Q: The target is a PadR family transcriptional regulator from a Gemmatimonadota bacterium.

Target sequence: MVTSSPSSGRGESRMPKESLGEFEALVLLAALRLGHEAYGLLIAEEIKAIAGRATARASVYVTLRRLEKKGLITTRHEKPEDAPNGKPRRFVQVEPEAVVLVGESRRALQRMWSGIEDVLGDA

Starting minibinder: SRRERFEKILSQMSPEDLEELSEVASEYAAGQLSETDAEFFKGEFDEDDDFEAFVAYVREVLQ

Backbone model:
Amino acid sequence: MVTSSPSSGRGESRMPKESLGEFEALVLLAALRLGHEAYGLLIAEEIKAIAGRATARASVYVTLRRLEKKGLITTRHEKPEDAPNGKPRRFVQVEPEAVVLVGESRRALQRMWSGIEDVLGDA
Amino acid sequence: SRRERFEKILSQMSPEDLEELSEVASEYAAGQLSETDAEFFKGEFDEDDDFEAFVAYVREVLQ
Repeated sequence: MVTSSPSSGRGESRMPKESLGEFEALVLLAALRLGHEAYGLLIAEEIKAIAGRATARASVYVTLRRLEKKGLITTRHEKPEDAPNGKPRRFVQVEPEAVVLVGESRRALQRMWSGIEDVLGDA
Repeated sequence: SRRERFEKILSQMSPEDLEELSEVASEYAAGQLSETDAEFFKGEFDEDDDFEAFVAYVREVLQ
């Protein structure tokens, strides 16, 4: 019998409380696709280009604020003097916890998708 | 019209997003929004008058 205690001296410092909303996941995925240069405008453009979803920049902006409050991203303001066109950017870094949540959401959907591809028009 | 554009923007947003937008609009009106955040927020608008009208509209309909 293989029963390992999950409490082998590891503290419980963090517990996921909530799943990602659909748009939150799109914003996170867009930021991950863009890498080190992710910022609001590019995120909105990536969602439109890849997911085909009409996206107001205001929606991306408020979603990034919410994700930051949840600790799922961090942001860094570009100083005005360093901005290429005098328009400072707010760069986005996706935190490891958010990567985990996105992966869990994808896997859950994949399991639910299995067996109904014909109904969904994937065949 | 300008009002129709504003209504369209809000119609694309979830209730949770609208609540956050109301907070951002209040922070802007109070002079508490950073220049970077304000520039990104303004990105949907061609003219500063449209942006200011949008902030006023948001505060009117979401407060």

A: All structures and binding effects here are computed predictions, not measurements.

Q: Binder Leu21 rests on target Val62, while binder Glu23 and Glu27 form salt bridges with target Lys69 and Arg65. Does L21R+E23R+E27G give the target a stronger predicted partner than the starting design, our incumbent?

A: No, a far weaker one, with no reliable pose. Removing acids and adding arginines probably clashes with this positively charged target helix.

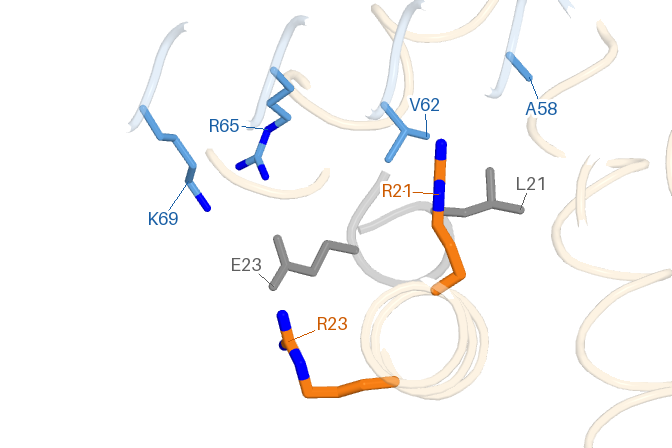
L21R and E23R near target Val62, Arg65 and Lys69, with old side chains gray, new ones orange and target residues blue. Each close-up shows one of several predicted models, with close polar atoms joined by dashes; the text counts only contacts that most of the models share.

Q: Binder Glu44 touches target Ala56 and Arg57, hydrogen-bonding to the latter's backbone. Is predicted binding stronger or weaker with E44V?

A: Neither; about equal. Valine meets target Arg57, Ala58 and Tyr61 and bonds to Arg57 through its own backbone, so the acid seems dispensable.

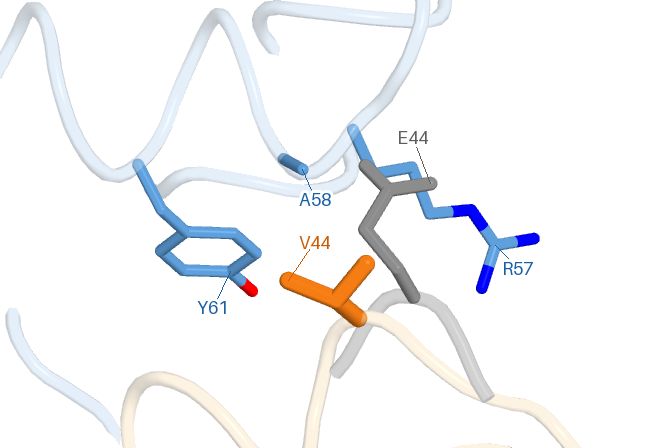
E44V beside target Arg57, Ala58 and Tyr61.

Q: Binder Phe40 lies against target Gly40, Arg57, Val60 and Tyr61. Is F40L predicted to be a poorer binder?

A: No, an equivalent one. Leucine sits against target His77 and Arg90 instead, suggesting the ring is not essential.

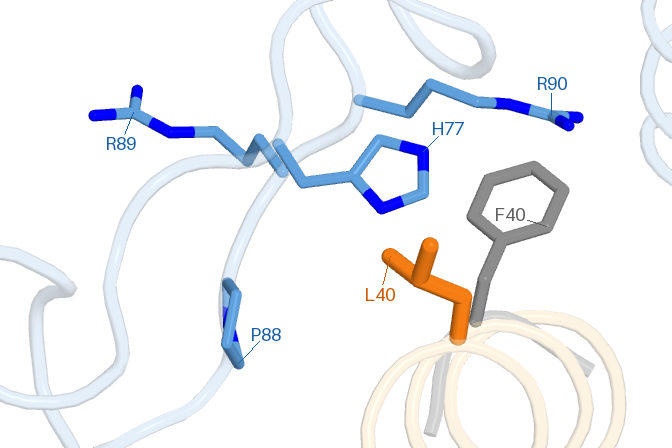
F40L near target His77 and Arg90.

Q: Binder Glu20 touches target Val62 and Arg66 and pairs with target Lys69. Does E20W hurt predicted binding?

A: Yes, and the pose becomes uncertain. A bulky neutral ring probably suits these basic surroundings less than an acid does.

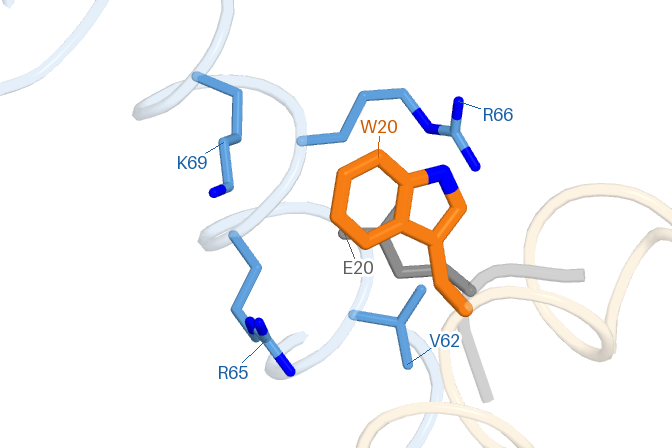
E20W among target Val62, Arg65, Arg66 and Lys69.

Q: E20F+F40I+G43V replaces the binder's Glu20 and Phe40 again, plus its Gly43, which grazes target Arg57. Is this a stronger predicted partner?

A: No, a much weaker one, without a dependable pose. Losing Glu20 is a plausible cause, though not isolated here.

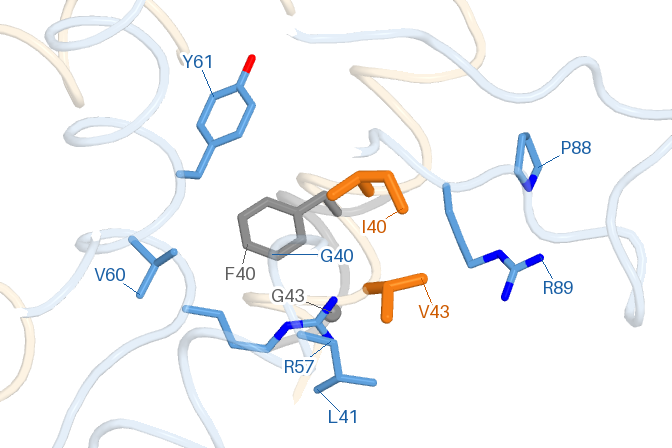
F40I and G43V near target Arg57, Val60 and Tyr61.

Q: L21P+S34Y+E44Q changes the binder's contacts with target Val62 and Arg57, plus binder Ser34, which has no lasting contact. Is modelled binding stronger or weaker?

A: Far weaker, and no convincing pose emerges. Proline may disrupt the binder's second helix, but the other mutations could contribute.

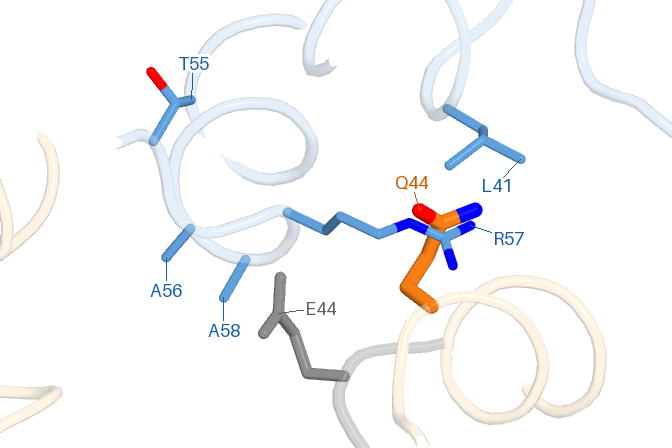
E44Q near target Ala56, Arg57 and Ala58.

Q: F40Q+E44A+D46E replaces the binder's Phe40 and Glu44, both against target Arg57, and its Asp46, which makes no regular contact. Is it a poorer binder in the predictions?

A: No, a better one, and it becomes the incumbent. Binder Gln40 hydrogen-bonds to target Pro88's backbone and touches target Arg90. Binder Ala44 meets target Tyr61, binder Glu46 reaches target Arg57, and binder Asp17 gains a hydrogen bond to target Thr63. An amide may suit the target loop's exposed backbone, though the credit cannot be divided.

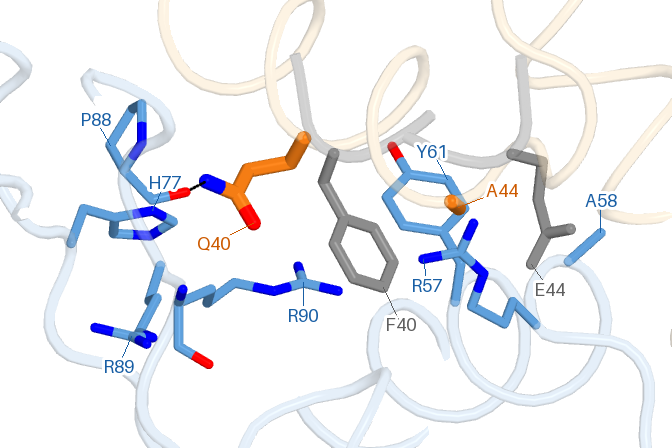
F40Q and E44A with target Tyr61, Pro88 and Arg90.

Q: Binder Tyr28 has no persistent contact with the target. Does Y28I hurt predicted binding?

A: Yes. Isoleucine makes none either, yet binder Ala44 and Glu46 lose target Tyr61 and Arg57. The tyrosine may help hold the binder's helices in position.

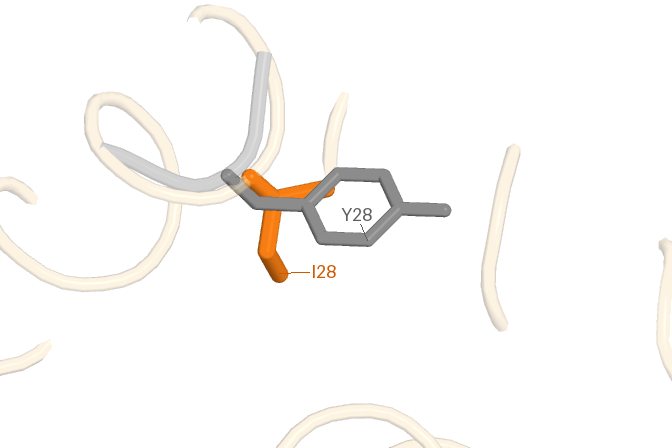
Y28I, with no target residue close enough to draw.

Q: Binder Thr36 touches target His77. Does T36F make a stronger predicted partner than the incumbent?

A: Yes, and it takes over as incumbent. Phenylalanine covers target His77, Pro88 and Arg90, while binder Asp37 regains a salt bridge to that arginine. A broad ring likely spans this patch better than threonine can.

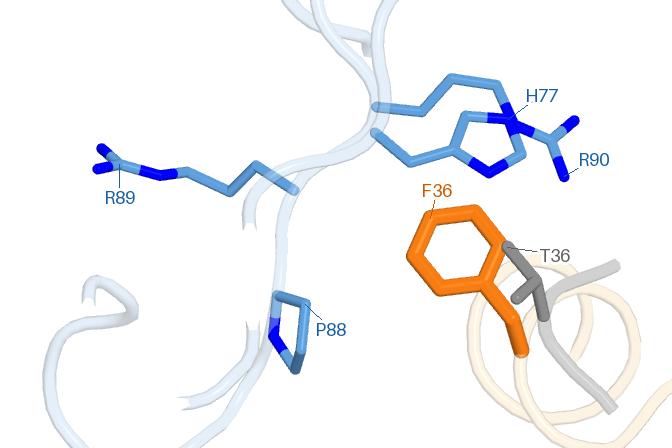
T36F beside target His77, Pro88 and Arg90.

Q: Binder Asp37 pairs with target Arg90, binder Gly43 skims target Arg57, and binder Glu47 has no stable contact. Stronger or weaker predicted binding for D37E+G43M+E47S?

A: Much stronger, so all three carry forward. Binder Glu37 bridges both target Arg65 and Arg90, while binder Met43 only brushes the target and Ser47 stays clear. Binder Ala44 shifts from target Tyr61 toward Arg57. Glutamate's extra reach is an appealing explanation, but it is not tested alone.

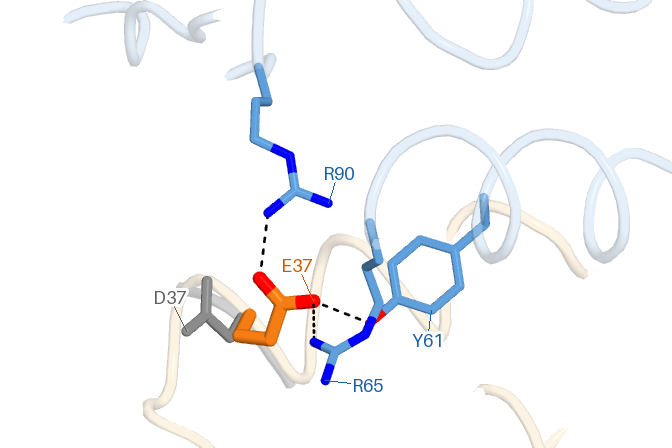
D37E near target Tyr61, Arg65 and Arg90.

Q: Binder Ile9 touches target Ala56, binder Val24 touches target Tyr61 and Arg65, and binder Phe41 also meets Tyr61. Is I9V+V24A+F41L a poorer predicted binder?

A: Yes, far poorer. Binder Val9 loses its contact, and binder Ala24 and Leu41 touch only target Tyr61. Binder Glu20 also loses its salt bridge to target Arg65. Shrinking these hydrophobic side chains together probably loosens the fit.

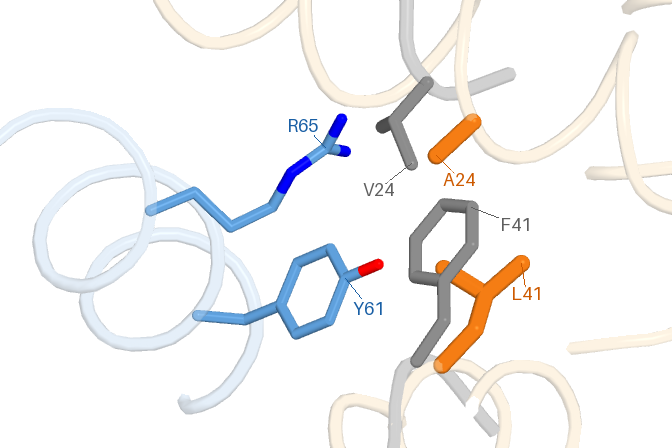
V24A and F41L beside target Tyr61 and Arg65.

Q: Binder Phe45, in a loop, rests on target Ala58. Does F45Q hurt modelled binding?

A: Yes, greatly. Glutamine merely grazes target Arg57, and binder Ala44 also leaves target Ala58. That small nonpolar residue apparently needs hydrophobic cover, and the ring may also brace the binder's loop.

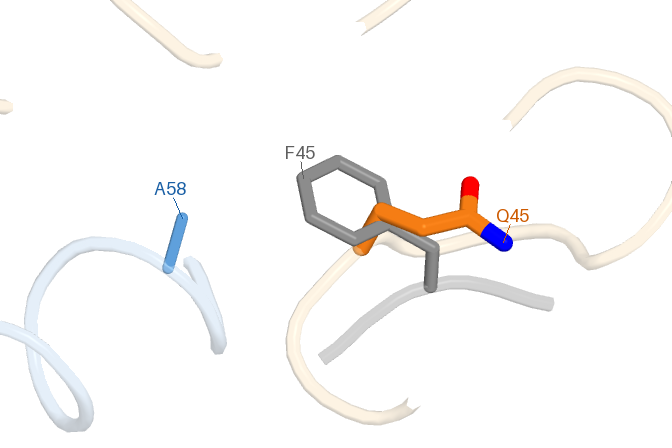
F45Q near target Ala58.

Q: Binder Gln12 hardly reaches target Ala54. Does Q12E yield a stronger predicted partner?

A: No, an equivalent one. Glutamate makes the same faint contact, and extra negative charge seems to add little without a basic partner.

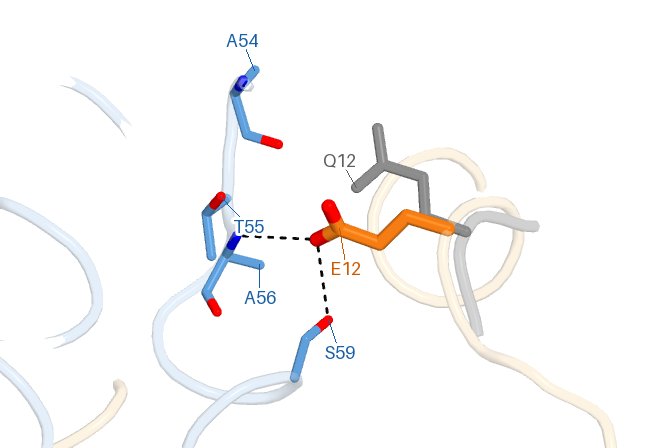
Q12E near target Ala54, Ala56 and Ser59.

Q: Binder Asp17 touches target Val62, bonds to Thr63 and pairs with Arg66. With D17N+F36L+F41Y, which also changes the rings on target His77 and Tyr61, is predicted binding stronger or weaker?

A: Weaker. Binder Asn17 trades the salt bridge for a hydrogen bond, and binder Leu36 misses target Arg90. Binder Tyr41 adds target Val62, but binder Gln40 loses its backbone bond. Any of these losses could matter.

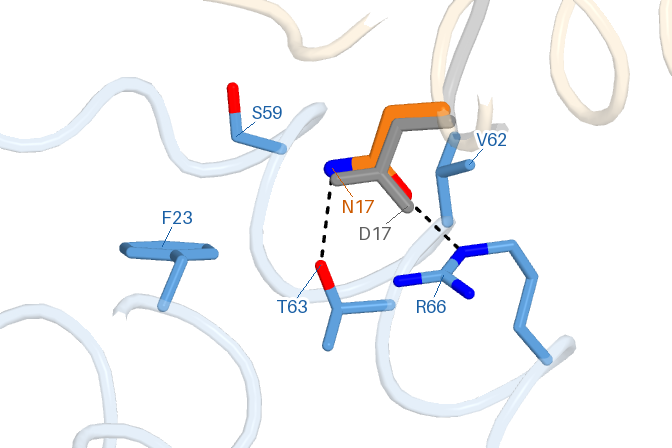
D17N beside target Val62, Thr63 and Arg66.

Q: Binder Ser14 skims target Arg66, binder Glu37 bridges target Arg65 and Arg90, and binder Gln40 bonds to target Pro88. Is S14Q+E37Q+Q40E expected to bind more poorly?

A: Yes, much more poorly. Binder Gln14 makes no lasting contact, and binder Gln37 loses both bridges. Binder Glu40 pairs with target Arg90 but gives up the backbone bond, so the acid's placement seems to matter.

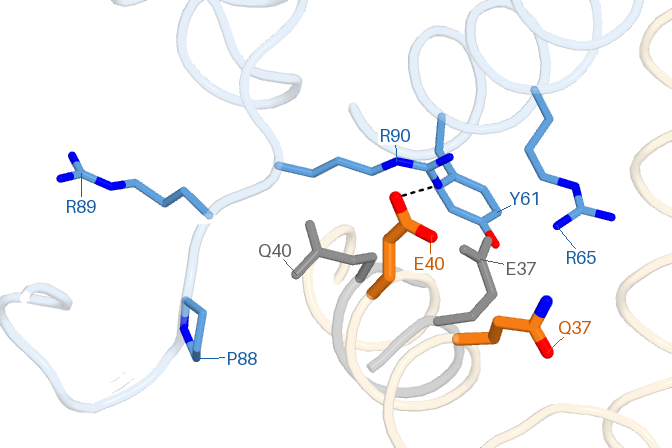
E37Q and Q40E among target Arg65, Pro88 and Arg90.

Q: E16K+F36M+E37K changes binder Glu16, against target Arg66, along with the ring on target His77 and the acid between target Arg65 and Arg90. Does it hurt predicted binding?

A: Yes, severely. Binder Lys16 sits near target Arg66 and Lys70, binder Met36 keeps only target His77, and binder Lys37 forms neither bridge. Charge repulsion and reduced packing are both likely.

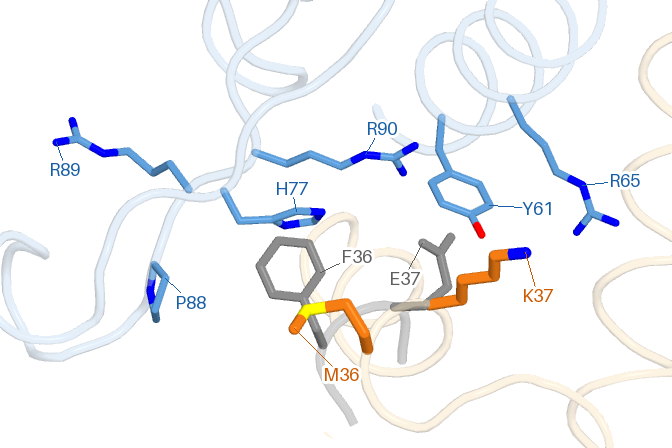
F36M and E37K near target Arg65, His77 and Arg90.

Q: Binder Glu20 now bridges target Arg65 and Lys69, binder Glu16 touches target Arg66, and binder Phe41 meets target Tyr61. Is E16Q+E20R+F41S a stronger predicted partner?

A: No, a far weaker one, with no trustworthy pose. Arginine probably repels the basic helix, while serine offers target Tyr61 little surface.

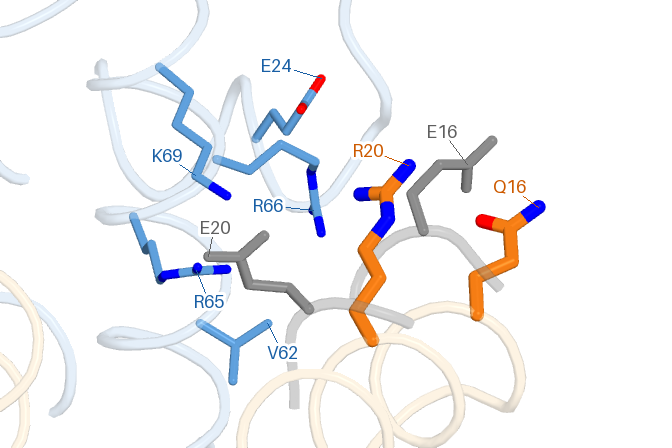
E16Q and E20R near target Arg65, Arg66 and Lys69.

Q: E20S+F36P+F41I replaces the binder's Glu20, its Phe36 on target His77, Pro88 and Arg90, and its Phe41 on target Tyr61. Stronger or weaker in the predictions?

A: Far weaker. Binder Ser20 hydrogen-bonds to target Arg66 but forms no salt bridges, binder Pro36 retains only target His77, and binder Ile41 still touches target Tyr61. The lost charge and smaller packing surface may both contribute.

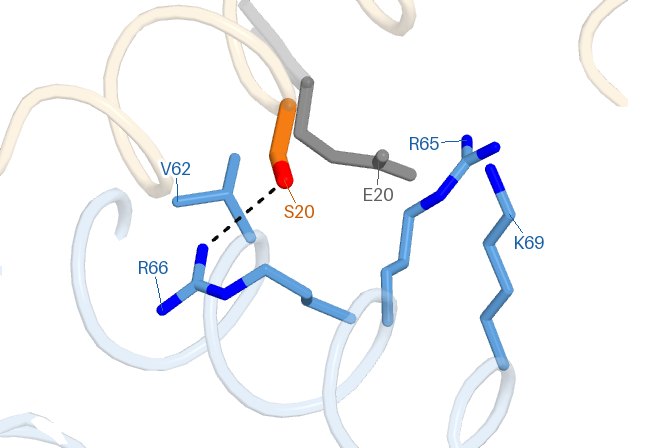
E20S beside target Arg65, Arg66 and Lys69.

Q: Which design is best overall?

A: The one carrying T36F+D37E+F40Q+G43M+E44A+D46E+E47S. It has a confidently modelled interface and is predicted to bind far better than the start.

Final sequence: SRRERFEKILSQMSPEDLEELSEVASEYAAGQLSEFEAEQFKMAFESDDDFEAFVAYVREVLQ

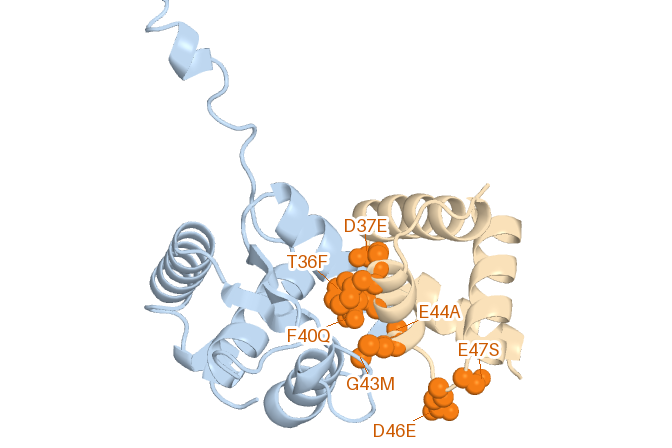
The final complex, with the target pale blue, the binder pale orange and mutated side chains as orange spheres.

Q: What does this target want from a binder?

A: The predictions favor acids facing its basic residues: binder Asp17 at target Arg66, and binder Glu20, Glu23 and Glu27 at target Arg65 and Lys69. They also favor binder Glu37 linking target Arg65 and Arg90.

Around these, they favor hydrophobic packing: binder Phe36 over target His77, Pro88 and Arg90, binder Phe45 on target Ala58, and binder Leu21, Val24 and Phe41 across target Val62 and Tyr61. Binder position 40 accommodates an amide that bonds to the target's loop, and position 44 accepts a small nonpolar residue.

They argue against neutralizing or reversing the paired acids, shrinking the hydrophobic contacts, putting proline in the binding helices, or assuming that a noncontacting residue such as binder Tyr28 is expendable. Single mutations support binder Glu20, Tyr28, Phe36 and Phe45 most directly; the other preferences rest largely on combined changes.